Designing a nanobody against a nematode trafficking protein

The target is the trafficking protein particle complex subunit 3 homolog from Caenorhabditis briggsae. The binding site spans several beta strands and the neighbouring helices and loops.

Target sequence: MSKAIKQNLADSKKMSAELFCLTYGAMVTEMLKDYEDPKDVTVQLDKMGFNMGTRLADDFLAKNANVPRCVDTRQIADVLCRNAIPCYLGVSATASSWSSGDREFIITLESNPLTELVQVPPNLVSAGLSYSQMIAGAIRGALEAVHFKVYASAADSGANTEIRIRFDQVLKDSLPAGEDD

Starting nanobody: EVQLVESGGGLVQPGGSLRLSCAASGFSFALYPMSWVRQAPGKGLEWIGRISEFAGTKYNPSLKSLVTISRDNSKNTLYLQMNSLRAEDTATYYCAKVLWYDDDDDDPFGGIDYWGQGTTVTVSS

Modelled complex:
Amino acid sequence: MSKAIKQNLADSKKMSAELFCLTYGAMVTEMLKDYEDPKDVTVQLDKMGFNMGTRLADDFLAKNANVPRCVDTRQIADVLCRNAIPCYLGVSATASSWSSGDREFIITLESNPLTELVQVPPNLVSAGLSYSQMIAGAIRGALEAVHFKVYASAADSGANTEIRIRFDQVLKDSLPAGEDD
Amino acid sequence: EVQLVESGGGLVQPGGSLRLSCAASGFSFALYPMSWVRQAPGKGLEWIGRISEFAGTKYNPSLKSLVTISRDNSKNTLYLQMNSLRAEDTATYYCAKVLWYDDDDDDPFGGIDYWGQGTTVTVSS
């Protein structure tokens, strides 16, 4: 009884993720029919992601009140990869390829629930489709909701997805409380 | 290691057209904006234009009617199509990896991270 109930819960979560993946694919397919240019689909995925991301930031902060306020890009990357991405996408993420001054890093998803059941044709990628751009858009929206403006882009390569995050300007220490006038 | 290899340069007659290519490797090409820049002999650098990671373009206004920038992210390749070439278009043409840009900023070179070795175009009869 107890093991059967636990197995049924695990099966239900897997079915929900597969339904989401197929629903996302159907949405992208309909957008490709509606837009003449796949790069316009990418723009729409980014906008949809951004709007979703601002709402996810509120949800994340409400659920994770004990996560410390981030003061630099390394801490932001850590929170994204250890907390936010696993929470909302259910996958492992790592940050690497840090630029000089730590303004840029690349998040690697070793698996991507959006592409699990889909093979994106190379001709669409050549025409400007970024299938996973909704994830990059969501990170951009979430970060902007907490007052960090970034550039965010996504690219899929096989099973891997890379998400580039670059902060619009080098983060500097805010004026410390001891410096107030 | 980042590598940007330009090709397609050479001798072309005035009024002709030429397509330059830039093969990129050593970085995730699809994640980055890219630029074309040129340098005529004995002169400074001139920005030609930029293409975003999503293929949106912006051009130097003085060259806008003469050039088209495109990219193929599935082949990690950047392109520059030039038409109605003139002797003053004789230059070394560089492909550049871009980290950031601001469409409202007057400094189109500010975000360039890495430059190719260049390919030489000569427009002469």

Numbering is sequential along each chain and follows no antibody scheme. At the start, the nanobody's CDR1 loop lies across the strands, with Leu31 among target Ile106, Ala154, Ala155 and Arg164. CDR2 reaches target Thr42 and Gln133, while CDR3 meets target Tyr151, Arg164 and Arg166.

All structures and binding outcomes here are computer predictions, with designs judged by a model's rating of the interface. Each round alters the incumbent, the best design so far.

Round 1. Problem: What happens with asparagine in place of Ser28, histidine in place of Leu31, leucine in place of Phe54 and aspartate in place of Trp100? Solution: The predicted effect is strongly negative, and the starting design stays. All four original residues touch the target, Leu31 most extensively, but the variant cannot be placed reliably. Losing so much hydrophobic surface may be responsible, though no single substitution can be blamed.

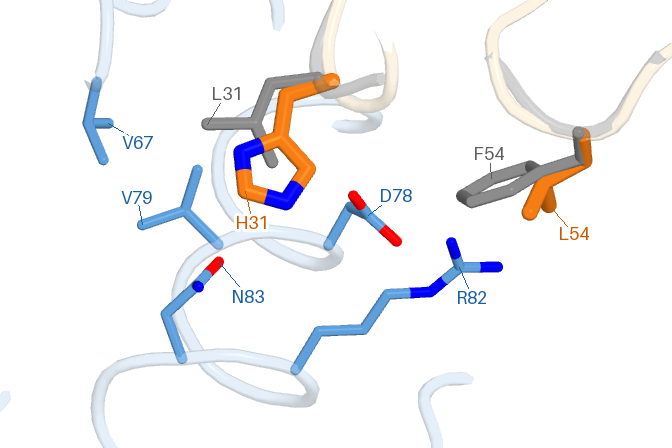
Histidine in place of Leu31 and leucine in place of Phe54 (old gray, new orange), with the old binder overlaid on the new pose near target Val67, Asp78 and Arg82 (blue). These views use one predicted model apiece and draw its polar contacts as dashes; only those that persist from model to model count as bonds in the text.

Round 2. Problem: What about serine in place of Ala30, histidine in place of Phe54, glycine in place of Ala55 and arginine in place of Gly110? Solution: This set is inferior by the score and is dropped. His54 keeps the phenylalanine's contact with target Thr42 but loses Gln133 and Ser153. The other three positions make little or no contact, before or after. The binder shifts, gaining contacts with target Tyr151 while CDR1 lets go of target Glu162.

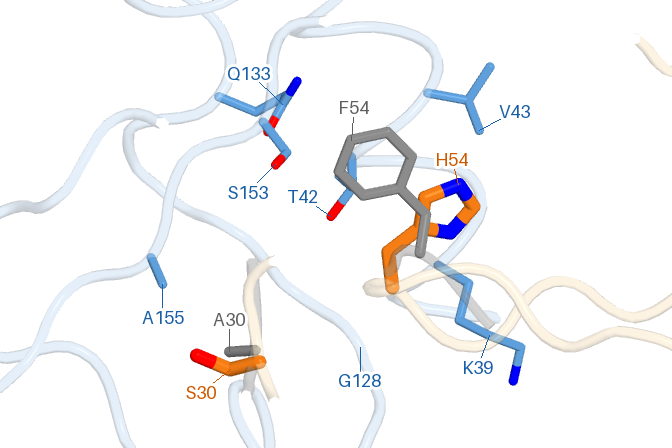
Histidine in place of Phe54 and serine in place of Ala30, with target Thr42, Gln133, Ser153 and Ala155.

Round 3. Problem: How does tyrosine in place of Gly56, in CDR2, fare? Solution: It is predicted to boost binding and joins the incumbent. Glycine has no lasting contact, whereas tyrosine rests against target Lys39 and Val43 and hydrogen-bonds to Asp40. A ring with a polar tip seems well matched to this partly charged helix surface.

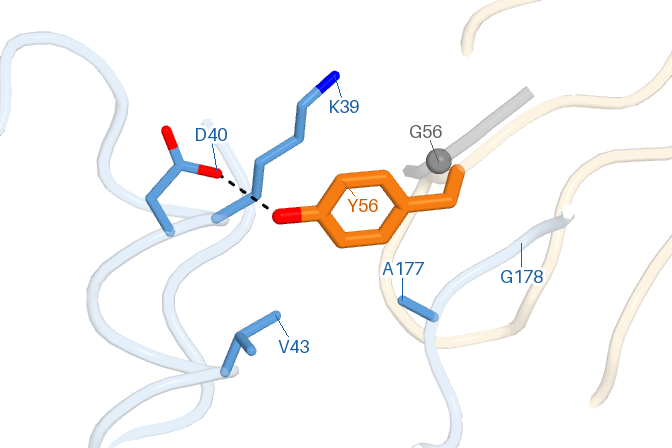
Tyrosine in place of Gly56, with target Lys39, Asp40 and Val43.

Round 4. Problem: What does valine in place of Ala55 do next door? Solution: The predicted effect is neutral, so alanine stays. Alanine only grazes target Lys39, while the larger valine settles against target Ala127 and Gly128. Gains in CDR2 may be offset elsewhere, as binder Leu31 stops packing against target Ser153 and framework Asp72 releases target Ser126.

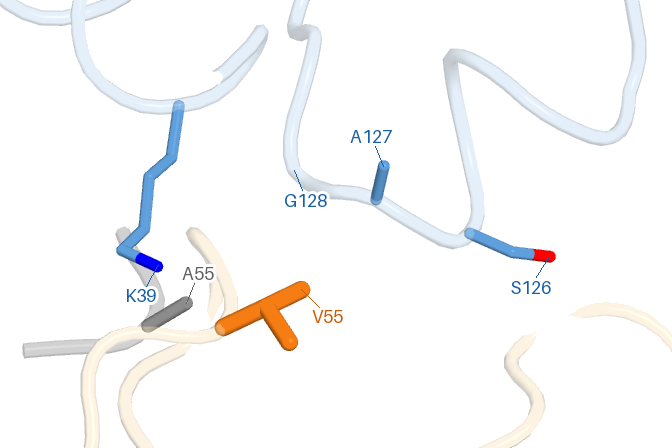
Valine in place of Ala55, with target Lys39, Ala127 and Gly128.

Round 5. Problem: What if valine in place of Ala55 accompanies isoleucine in place of Tyr56, tyrosine in place of Trp100 and glutamate in place of Asp103? Solution: The variant is slightly inferior by the score and is set aside. Val55 meets target Gly128, Tyr100 adds target Tyr151, and position 103 stays unengaged. Ile56 only brushes target Val43, giving up Lys39 and the hydrogen bond to Asp40, which plausibly outweighs those gains.

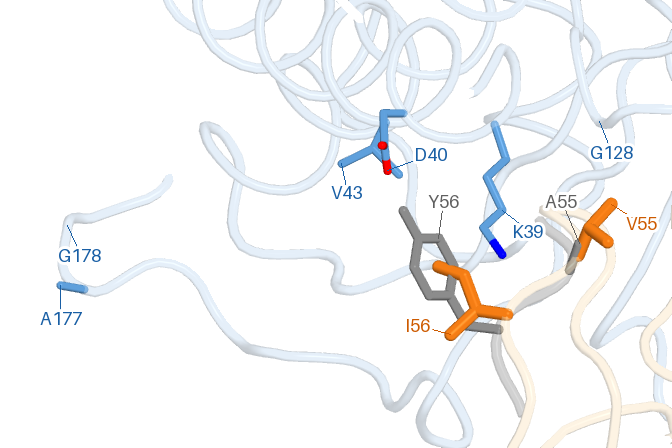
Isoleucine in place of Tyr56 and valine in place of Ala55, with target Lys39, Asp40, Val43 and Gly128.

Round 6. Problem: How does CDR1 respond to arginine in place of Ser28? Solution: The substitution is predicted to diminish binding, and the incumbent holds. Serine's hydrogen bond to target Glu162 becomes a salt bridge, and arginine also reaches target Ser97 and Ile106. These attractive contacts do not explain the decline, though lost framework packing against target Val125 and Ser126 may contribute.

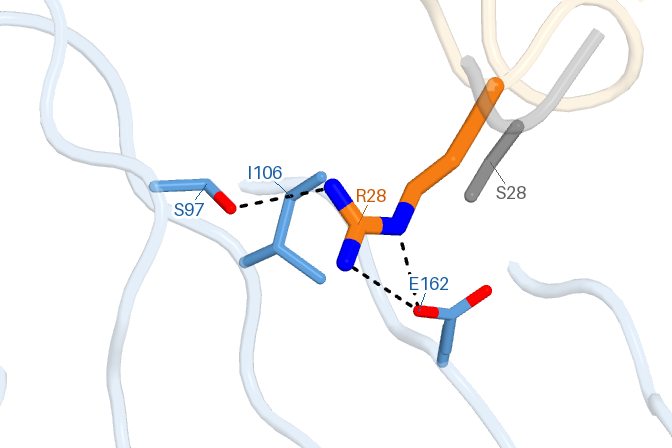
Arginine in place of Ser28, with target Ser97, Ile106 and Glu162.

Round 7. Problem: What comes of tyrosine in place of Thr57, in CDR2? Solution: The predicted effect is negative, so threonine remains. Neither residue holds a contact with the target. Over in CDR3, Tyr101 loses its backbone hydrogen bond to target Tyr151, suggesting an indirect cost.

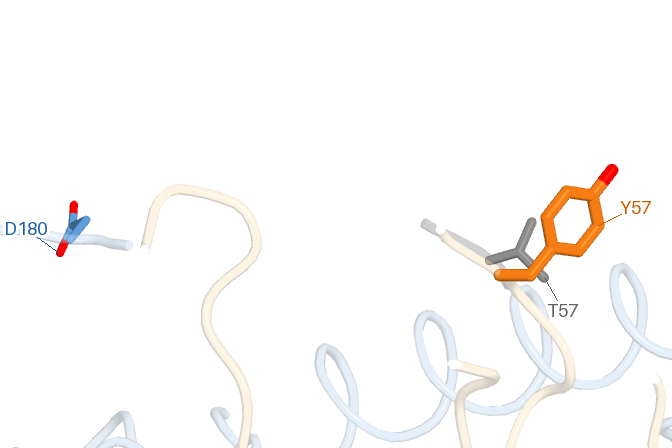
Tyrosine in place of Thr57, with target Asp180.

Round 8. Problem: What happens on combining arginine in place of Ser28, histidine in place of Phe54, valine in place of Ala55 and tyrosine in place of Trp100? Solution: The combination is superior by the score, and all four enter the incumbent. Arg28 pairs with target Glu162, Val55 meets target Gly128, and Tyr100 lies against target Arg166 as tryptophan does. His54 hydrogen-bonds to the backbone of target Ala154, which a phenylalanine ring cannot do. The binder shifts, and its Glu53 gains hydrogen bonds to target Tyr151 and Ser153, while Leu31 loses target Ser153. Each substitution has appeared in a discarded variant, so context seems to matter and none earns sole credit.

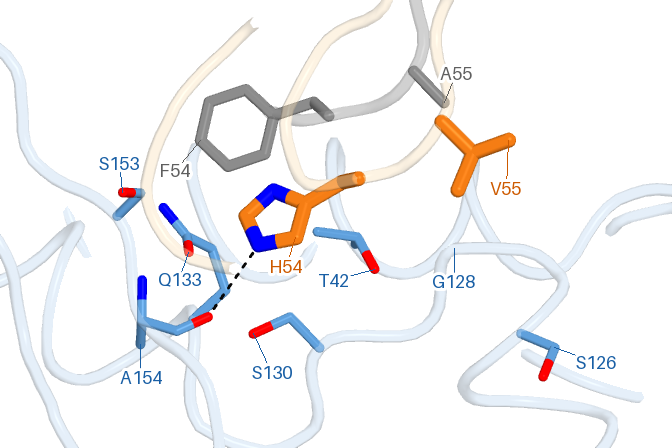
Histidine in place of Phe54 and valine in place of Ala55, with target Thr42, Gly128, Ser130 and Ala154.

Round 9. Problem: What does aspartate in place of Gly110, in CDR3, bring? Solution: It is level by the score and is not adopted. Neither residue engages the target, so the added charge apparently has no partner there.

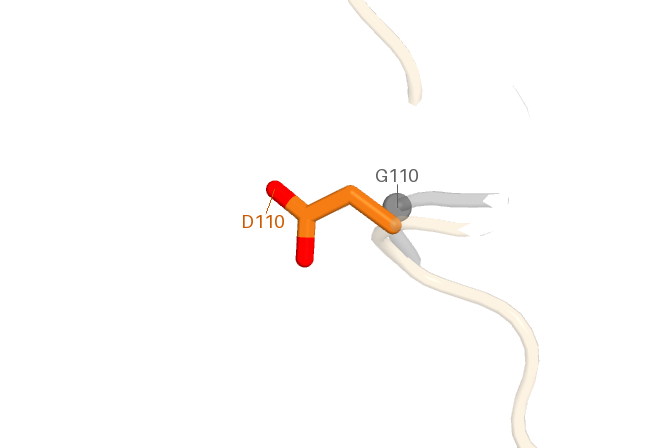
Aspartate in place of Gly110, with no target residue near enough to draw.

Round 10. Problem: How does histidine in place of Tyr56 compare? Solution: The predicted effect is slightly positive, and histidine is carried forward. The smaller ring gives up target Asp40 and Val43 but stays against Lys39 and hydrogen-bonds to its backbone. That bond may suit the shifted pose a little better.

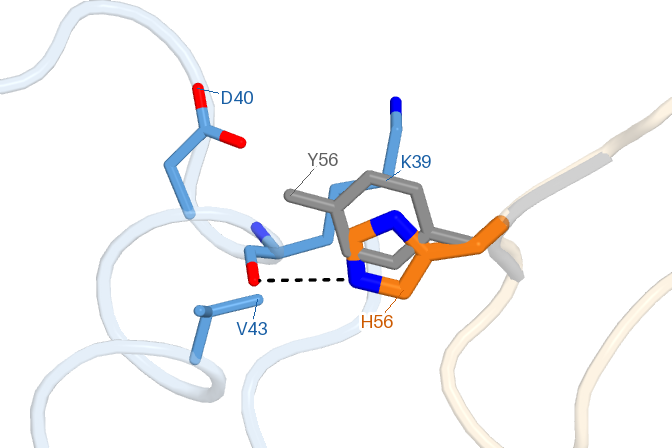
Histidine in place of Tyr56, with target Lys39, Asp40 and Val43.

Round 11. Problem: What follows from glutamine in place of His54? Solution: It is predicted to diminish binding, so histidine stays. In the incumbent, His54 nestles among target Thr42, Ser130, Gln133 and Ser153 and bonds to the Ala154 backbone. Glutamine keeps the first two and hydrogen-bonds to Gln133, but loses both strand residues. Polarity alone appears insufficient, and the ring's shape probably matters too.

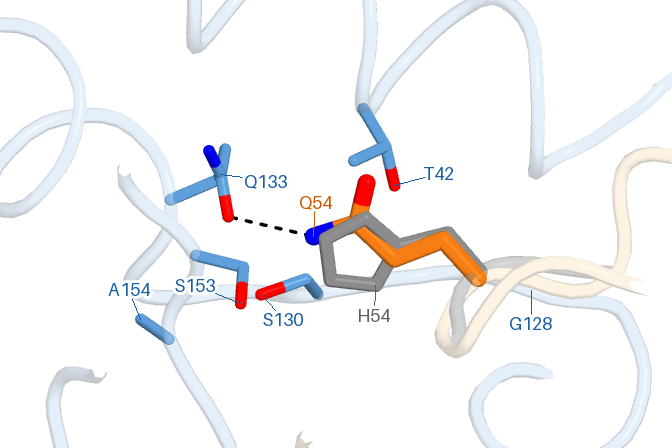
Glutamine in place of His54, with target Thr42, Gln133, Ser153 and Ala154.

Round 12. Problem: What about leucine in place of Arg28? Solution: Predicted binding is essentially unchanged, and arginine is retained. Leucine preserves the packing against target Ile106 and Glu162 without the salt bridge. As in round 6, that charge pair seems to be worth little.

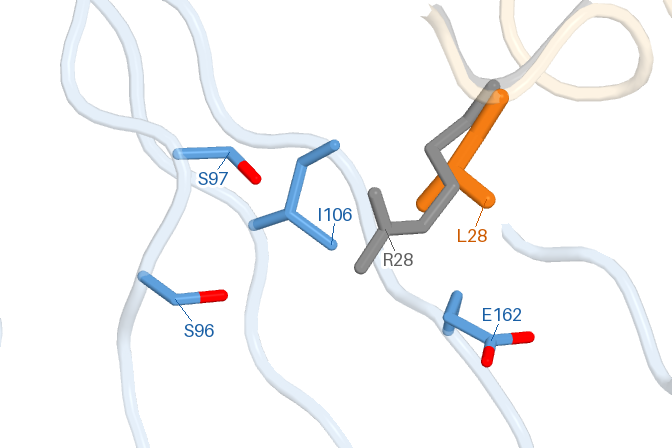
Leucine in place of Arg28, with target Ile106 and Glu162.

Round 13. Problem: How does the design fare with methionine in place of Pro33, glycine in place of Val55, isoleucine in place of His56 and isoleucine in place of Val98? Solution: It is far inferior by the score and is discarded. Gly55 forfeits the packing against target Ala127 and Gly128, and Ile56 touches target Lys39 without the hydrogen bond. Position 33 remains marginal and position 98 unengaged. Binder Leu31 also loses target Ile106 and Glu162, so the damage may extend across loops.

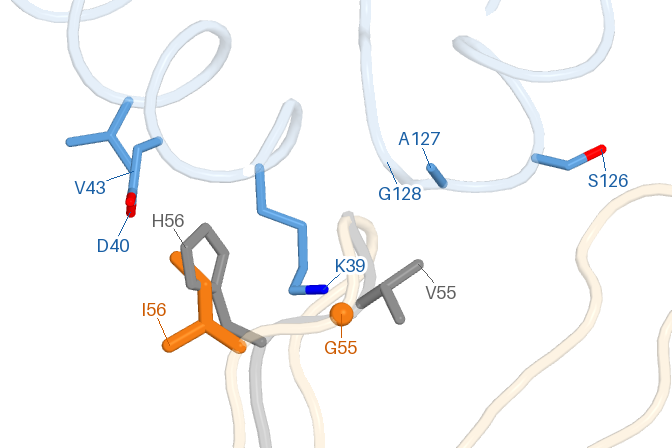
Isoleucine in place of His56 and glycine in place of Val55, with target Lys39, Ala127 and Gly128.

Round 14. Problem: What does aspartate in place of Leu99 do in CDR3? Solution: The predicted effect is neutral, and leucine stays. Like leucine, aspartate lies against target Arg166 and makes a backbone hydrogen bond to Arg164, and it adds salt bridges to both. However, it sits near the negatively charged target Glu104, and binder Leu31 loses its backbone bond to target Arg164. The gains and costs plausibly cancel.

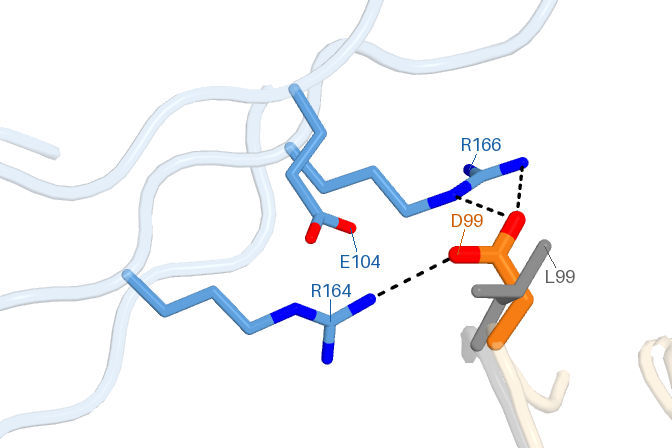
Aspartate in place of Leu99, with target Glu104, Arg164 and Arg166.

Round 15. Problem: What results from phenylalanine in place of both His54 and Val55, isoleucine in place of His56 and tyrosine in place of Gly111? Solution: The set is predicted to diminish binding sharply, and the incumbent stands. Phe54 and Ile56 cannot make the histidines' bonds to the target backbone. Phe55 trades target Ala127 for Lys39, and position 111 still finds no partner. Binder Leu31 loses target Ile106, Glu162 and its bond to Arg164. Hydrophobic bulk seems a poor replacement for directed bonds, although the substitutions are not tested separately.

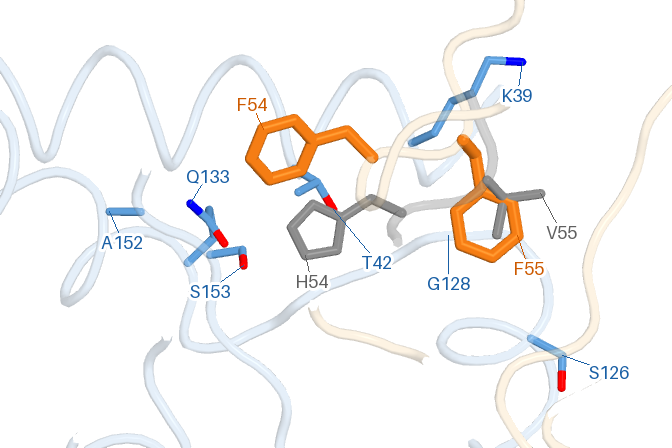
Phenylalanine in place of His54 and Val55, with target Lys39, Thr42, Gly128 and Ser153.

The best design is the incumbent from round 10, far superior to the start by the score and with a confidently modelled interface. It carries Arg28, His54, Val55, His56 and Tyr100.

Final nanobody: EVQLVESGGGLVQPGGSLRLSCAASGFRFALYPMSWVRQAPGKGLEWIGRISEHVHTKYNPSLKSLVTISRDNSKNTLYLQMNSLRAEDTATYYCAKVLYYDDDDDDPFGGIDYWGQGTTVTVSS

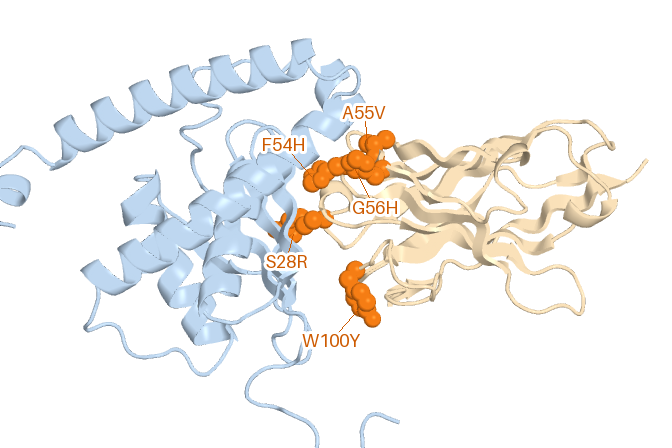
The final complex, with the target pale blue, the binder pale orange and side chains that differ from the start as orange spheres.

What does this target want from a binder? In CDR1, the predictions favor keeping Leu31 against the strands around target Ile106 and Glu162, with Tyr32 bonded to target Glu104, though neither is varied alone. Binder position 28 accepts arginine or leucine in the final setting, and position 99 accepts leucine or aspartate, both preserving a backbone bond to target Arg164.

In CDR2, the predictions favor polar rings: histidine at 54 to reach the backbone of target Ala154, and histidine or tyrosine at 56 beside target Lys39. Binder Glu53 supplies hydrogen bonds to target Tyr151 and Ser153, and a compact valine fits at 55, though it is neutral alone. The predictions disfavor glutamine at 54, tyrosine at 57, and combinations that put isoleucine at 56 or dislodge Leu31. They also give little reason to chase salt bridges, since no single substitution that adds one improves predicted binding.